Side-chain replacements in a minibinder against allene oxide cyclase

The target, allene oxide cyclase from Rhizobium ruizarguesonis: MAIVIAAMFGIAAPASGASKLRLIEHSTTDAVTDLGAKGDSAGDLLTLSSEIFADDNKARVGSANGYSIRTVVGKAWECFWTVTLAKGQITTEGPYLDAGDSIMAINGGIGAYSTVRGEMAHT

The starting binder, 72 residues long: ESHLGRIRRRHLRRLAYDDALEAGDLARARELQALLAEDDKPQAYTFTFFMPFDDNPALREAVREVQSGAGQ

A model of the two together, with the target as the first chain:
Amino acid sequence: MAIVIAAMFGIAAPASGASKLRLIEHSTTDAVTDLGAKGDSAGDLLTLSSEIFADDNKARVGSANGYSIRTVVGKAWECFWTVTLAKGQITTEGPYLDAGDSIMAINGGIGAYSTVRGEMAHT
Amino acid sequence: ESHLGRIRRRHLRRLAYDDALEAGDLARARELQALLAEDDKPQAYTFTFFMPFDDNPALREAVREVQSGAGQ
Repeated sequence: MAIVIAAMFGIAAPASGASKLRLIEHSTTDAVTDLGAKGDSAGDLLTLSSEIFADDNKARVGSANGYSIRTVVGKAWECFWTVTLAKGQITTEGPYLDAGDSIMAINGGIGAYSTVRGEMAHT
Repeated sequence: ESHLGRIRRRHLRRLAYDDALEAGDLARARELQALLAEDDKPQAYTFTFFMPFDDNPALREAVREVQSGAGQ
């Protein structure tokens, strides 16, 4: 029993067991609502919509909508993003960093993506 | 520079552009228009799904269509 579970878990199925999808975002609308102190301040709200392209940056494959709230000036936002594709939607949430790469959780979806979990990375 | 940083800057520059047009400051408006174009850079995102495609054929096909650009 445990050996079988370990073998299934340790089936280093070739890296094909991990599934990746790379998309290119072109933002189309955006706004920052400056809440609290003037200028960049904690609590500021950034709203965004975008067109989503395939990895060739030519074929439009969907859209995205989201918002971010400034949590730490100069360091981080907390974001919620929805990507809409032909066969459903993917949602992500997490910190977005002013510097370096940000990794957000894939916390769900609808349609063909209804069972997804994972990570979304910006580079 | 982060993508959200560029987007915040683009928003502020759009407001300044509108102000320059209202004031008739066409040189400033042209300068801001060029800067807005530079701020309009695309951002790449990579989704890594933890569940393997072998266990989810609908997900596999949906991703394949997106990667090919056919699933508009």

The site has two parts. The binder's first helix lies across target residues D30, L46, W77, W81 and Y96. A binder strand pairs with target segments S19 to E25 and R117 to T123, laying aromatic side chains along a hydrophobic groove between them, while the last helix covers target L21, L85 and Y113.

Structures and outcomes alike are computed rather than measured, with each effect drawn from comparing predicted interfaces. Each variant is compared with the baseline, the best design so far. Replaced positions always belong to the binder.

Binder L4 rests against target L46, W77, W81 and Y96, and T48 hydrogen-bonds to target K20. Is L4R+T48N predicted to be neutral for binding?

Result: No, it is detrimental. R4 only grazes target A99, and N48 keeps its backbone pairing but loses K20. A charged arginine probably suits the hydrophobic patch poorly, though either replacement could contribute.

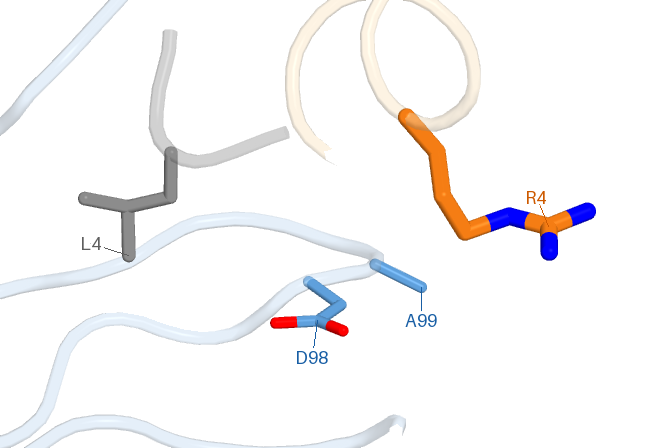
L4R near target D98 and A99, with the old side chain gray, the new one orange and target residues blue. Dashes in these pictures mark polar contacts in a single prediction; the text counts only contacts that most of the models share.

With leucine still on that patch, what is the predicted binding consequence of L4A alone?

Result: Reduced binding. A4 touches target Y96 and D98 but loses L46 and both tryptophans. No charge is introduced, so the patch seems to need leucine's nonpolar bulk.

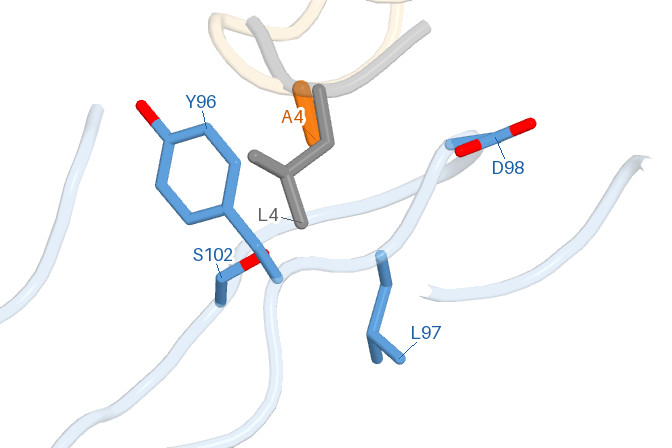
L4A with target Y96, L97, D98 and S102.

Binder F47 sits among target L21, L23, V83, I90, I106 and M120, and L59 touches target Y113 and V116. Should F47M+L59F weaken or strengthen predicted binding?

Result: Neither; it is about steady, and the baseline stays. M47 keeps much of the pocket but loses the two leucine side chains, while F59 adds target S19. Both remain hydrophobic, which may explain the tolerance, although opposing effects could cancel.

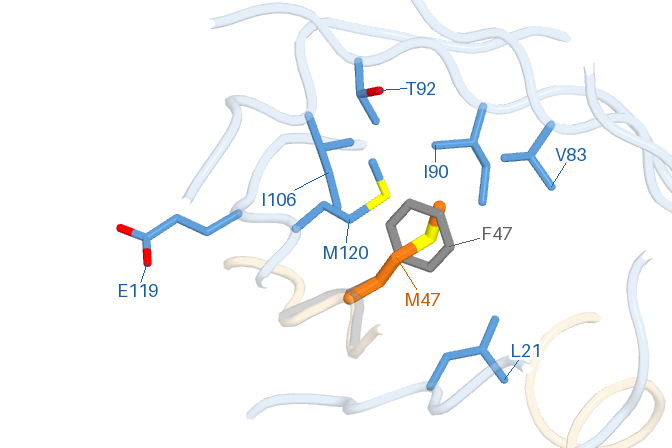
F47M among target L21, V83, I90, I106 and M120.

Binder S2, just before the first helix, leans on target Y96. Is S2T a good or bad idea for predicted binding?

Result: A good idea; predicted affinity rises, and S2T joins the baseline. T2 keeps Y96, adds target D98 and A99, and hydrogen-bonds to the backbone of target L97 and D98. Threonine retains a hydroxyl while adding a methyl group, which plausibly settles it against this loop.

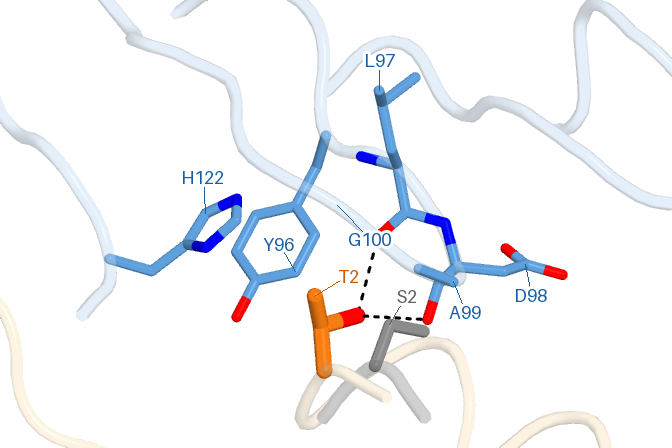
S2T beside target Y96, L97, D98 and A99.

T2 now nestles against target Y96 to A99. What is the predicted verdict on T2Y?

Result: Strongly unfavourable, with much weaker binding. Y2 finds no lasting contact, the binder shifts, and its H3 loses target E25 and S27. The ring is probably too large for the threonine's place.

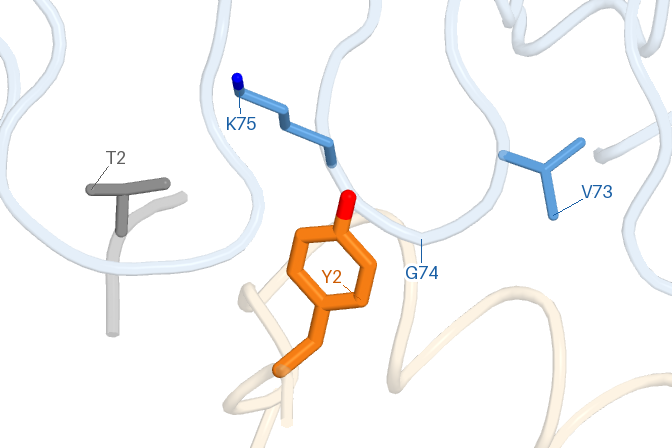
T2Y with target V73, G74 and K75.

Binder G5, in the first helix, just brushes target D98. After G5E, is the binder predicted to bind more or less avidly?

Result: Less avidly, it seems. E5 presses against D98, and binder T2 loses its hydrogen bonds to that loop. Crowding and repulsion between neighbouring acids are both plausible causes.

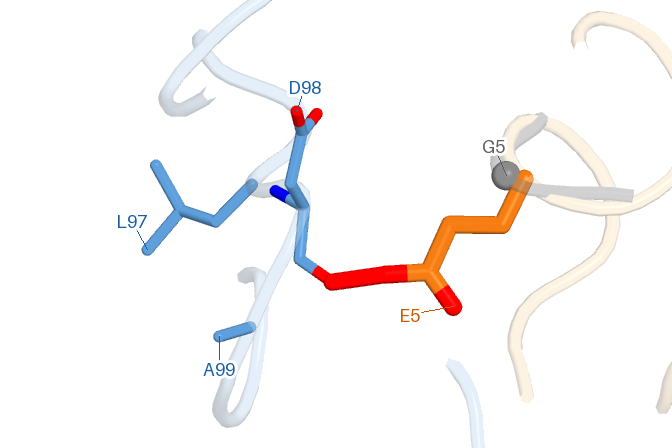
G5E beside target L97, D98 and A99.

T2 holds the target's D98 loop, and binder Q43 pairs by its backbone with target E25. Is T2E+Q43R a neutral change in the model?

Result: No, it is detrimental to predicted binding. R43 keeps the pairing and adds target H122 and T123, but E2 loses its hold and the binder moves. Glutamate, like tyrosine, may fit position 2 poorly, though the two replacements are not separated here.

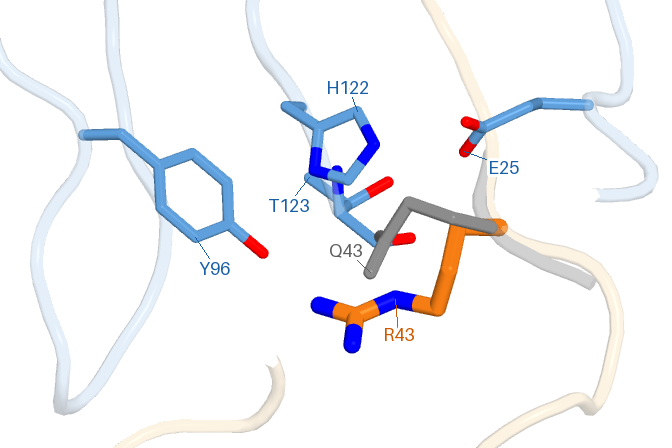
Q43R with target E25, Y96, H122 and T123.

Binder I7 lies against target D30 and L46. What does I7P mean for predicted binding?

Result: Reduced binding. P7 has no persistent partner, and binder T2 loses target Y96 and hydrogen bonds to the adjoining loop. Proline lacks the backbone NH a helix uses, so it likely distorts the helix as well as removing isoleucine's contacts.

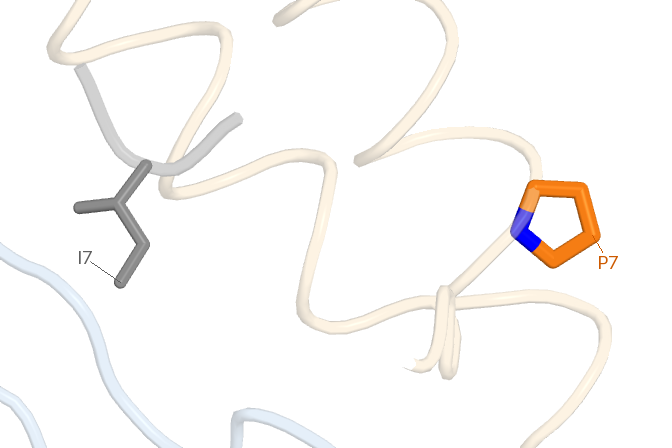
I7P, with no target residue near enough to draw.

Farther along that helix, L12 touches target G39. Is L12R expected to weaken or strengthen binding?

Result: It weakens predicted binding. R12 does not settle on the target, and binder T2 again loses loop contacts. Arginine may cover the exposed glycine less well than leucine, but the distant loss has no clear explanation.

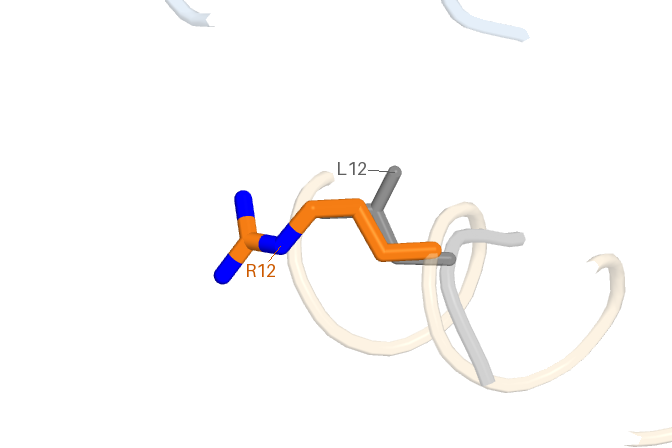
L12R, with no target residue within drawing range.

Binder F49 contacts target S19, L21, I90, I106 and V116. Is F49M a good or bad idea for predicted binding?

Result: A bad idea; predicted binding drops. M49 keeps L21 and I90 and gains target Y113, but loses I106 and V116. In this arrangement, the slimmer chain apparently fills the pocket less well than a ring.

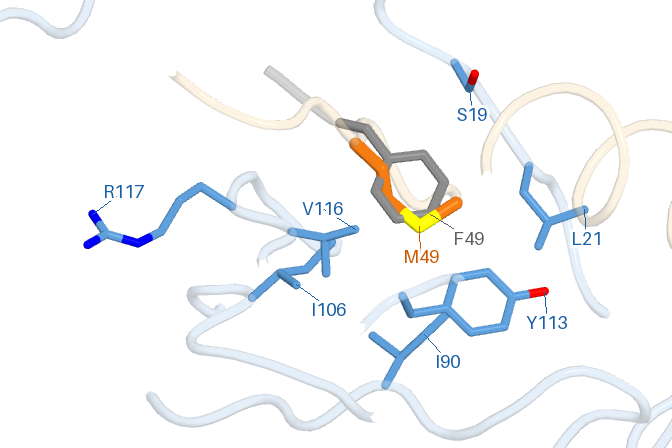
F49M among target L21, I90, I106, Y113 and V116.

In the last helix, A62 touches target K87 and Y113, and V66 touches target L21, V61 and L85. What is the model's verdict on A62W+V66Y?

Result: Unfavourable, with weaker predicted binding. W62 trades Y113 for target A112, and Y66 finds no new partners. The binder shifts, with its Y45 now pairing with target E25 in place of its Q43. The added bulk may displace the helix, but neither ring can be singled out.

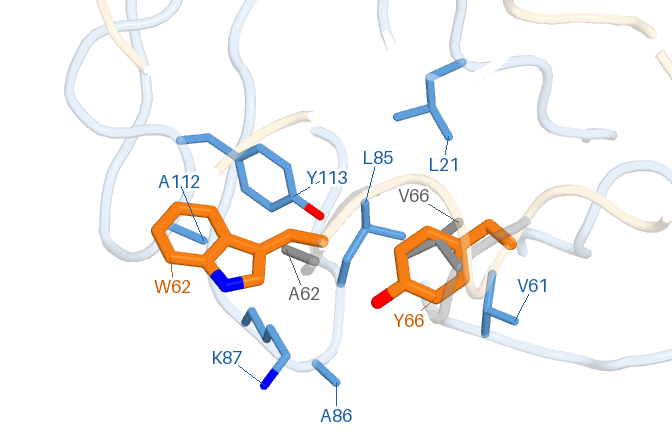
A62W+V66Y with target L21, V61, L85, K87, A112 and Y113.

Binder A58 only skims target A112. After A58K, is binding predicted to be more or less avid?

Result: Apparently neither, so the baseline stands. K58 also only skims A112, suggesting that its charge can stay in solvent.

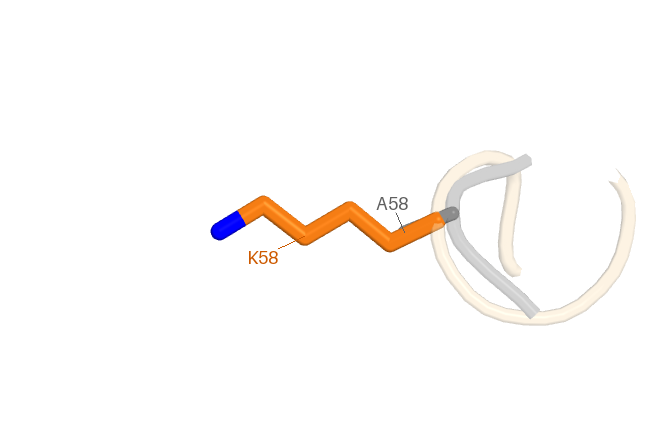
A58K, with no target residue close enough to show.

Binder Y45 hydrogen-bonds to target E25 and Y96 and lies against target W81, M120 and H122. G69 grazes target A54, A59 and V61. Is Y45W+G69W predicted to be neutral?

Result: No, it is detrimental. W45 reaches target I52, A64 and V83 but gives up tyrosine's side-chain hydrogen bonds, while W69 makes no stable contact. Those lost bonds may matter, though the cost could come from either replacement.

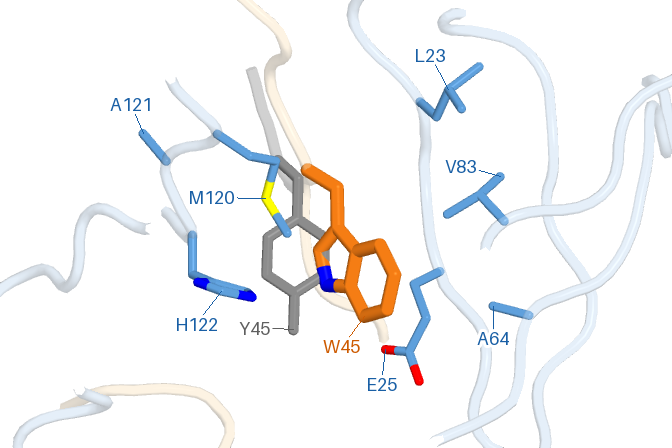
Y45W among target L23, E25, A64, V83, M120 and H122.

Binder Q43 and A44 pair through their backbones with target E25 and T123, respectively. What is the predicted binding consequence of Q43R+A44E?

Result: Enhanced binding, and both replacements join S2T in the baseline. R43 has only glancing contacts, while E44 rests on target H26 and hydrogen-bonds to target N57. The binder's strand slides by two residues: Y45 now pairs with target E25, F47 takes Y45's former pocket, F49 takes F47's, and M51 takes F49's.

This new register may be the benefit, outweighing the loop hydrogen bonds that binder T2 loses. It is no guarantee, since A62W+V66Y showed signs of a similar slide. Neither replacement is tested alone, so the credit belongs to the pair.

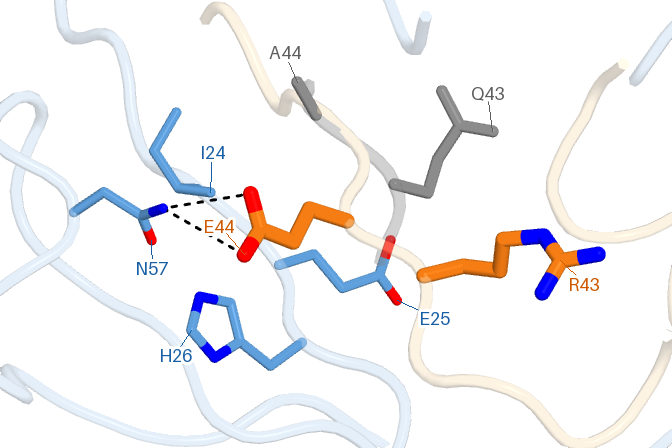
Q43R+A44E with target I24, E25, H26 and N57.

Binder M51 now sits among target L21, I90, I106 and V116, its backbone paired with target S19. Does the model have M51A weakening or strengthening binding?

Result: It greatly weakens predicted binding. A51 loses its hold on the target, and the binder shifts. Alanine is presumably too short to anchor this end of the groove.

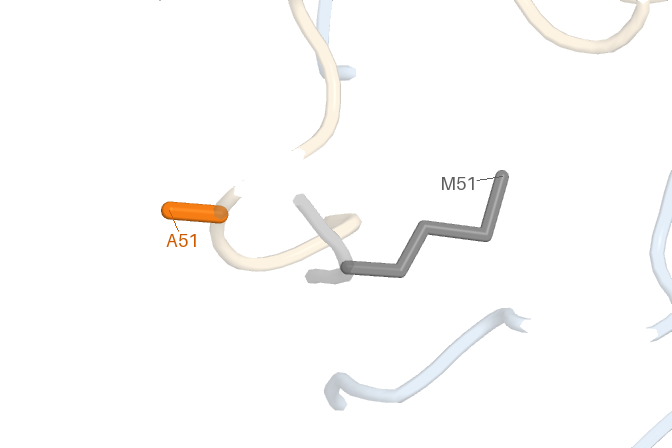
M51A, with no target residue near enough to appear.

Binder R8 forms a salt bridge with target D40 but also lies near the like charge of target R70. Is R8H a good or bad idea for predicted binding?

Result: Neither, really; it holds about steady and is not kept. H8 touches D40 and target W77. Losing the salt bridge may be offset by less repulsion and the new aromatic contact.

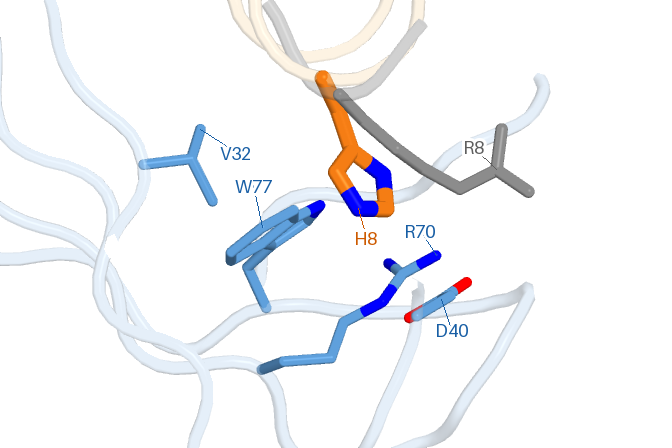
R8H with target V32, D40, R70 and W77.

Binder Y45 now rests on target E25, H122 and T123. What is the predicted verdict on Y45F?

Result: Strongly unfavourable, with much weaker binding. F45 enters the pocket of target I52, W81 and V83 that binder F47 had occupied, and pairs with target L23, as in the original register. Without its hydroxyl the ring may prefer burial, pulling the strand back. The baseline shows no hydrogen bond from that hydroxyl, so this explanation is tentative.

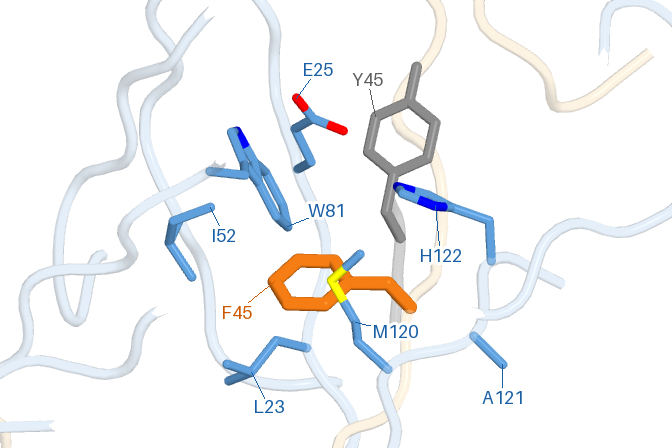
Y45F among target L23, E25, I52, W81, M120 and H122.

In the baseline, F47 contacts target I52, A64, W81, V83 and M120, and M51 fills the pocket by target I90 and V116. After F47M+M51A, is binding expected to be more or less avid?

Result: Far less avid, it seems. A51 is again detached, and M47 returns to its original pocket by target I90 and I106. M51A alone already brings a large predicted loss, so the share due to F47M is unclear.

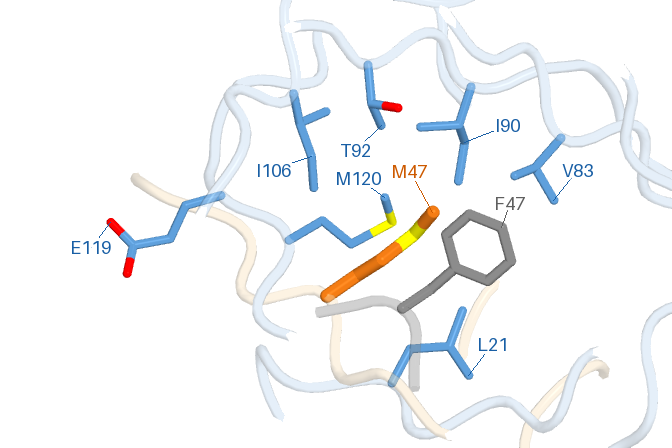
F47M among target L21, V83, I90, I106 and M120.

Binder L12 now covers target G39 and D40. Is L12Y predicted to be neutral for binding?

Result: Yes, roughly neutral, and the baseline stays. Y12 keeps both contacts and hydrogen-bonds to their backbone, but binder L15 and D19 lose target K38. The gains and losses appear to balance.

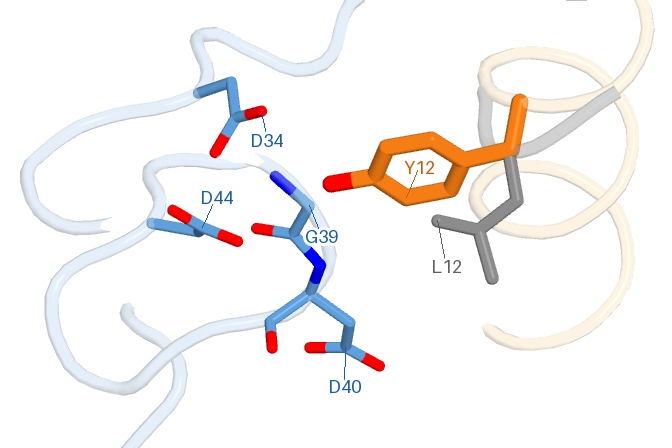
L12Y with target D34, G39, D40 and D44.

The best design overall carries S2T+Q43R+A44E. It has a confidently modelled interface and is predicted to bind far better than the start.

Its sequence: ETHLGRIRRRHLRRLAYDDALEAGDLARARELQALLAEDDKPREYTFTFFMPFDDNPALREAVREVQSGAGQ

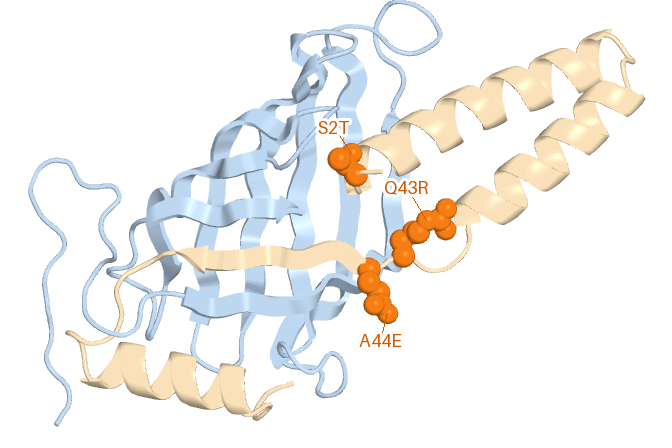
The final complex, with the target pale blue, the binder pale orange and side chains that differ from the start as orange spheres.

For this target, the predictions favor a backbone-paired strand that fills the groove with sizeable hydrophobic side chains: F47 by target W81, F49 by target L23 and I106, and M51 by target I90 and V116. That register comes with binder R43 and E44 together, and appears to depend on tyrosine at 45. In and before the first helix, they favor a small threonine at 2, leucine at 4 on the target's tryptophans, glycine at 5, isoleucine at 7, and leucine or tyrosine at 12. Position 8 accepts histidine, and 58 accepts lysine.

The predictions argue against shrinking L4 or M51, phenylalanine at 45, a large ring at 2, acids beside target D98, proline at 7, arginine at 12, and enlarging 62 and 66 together.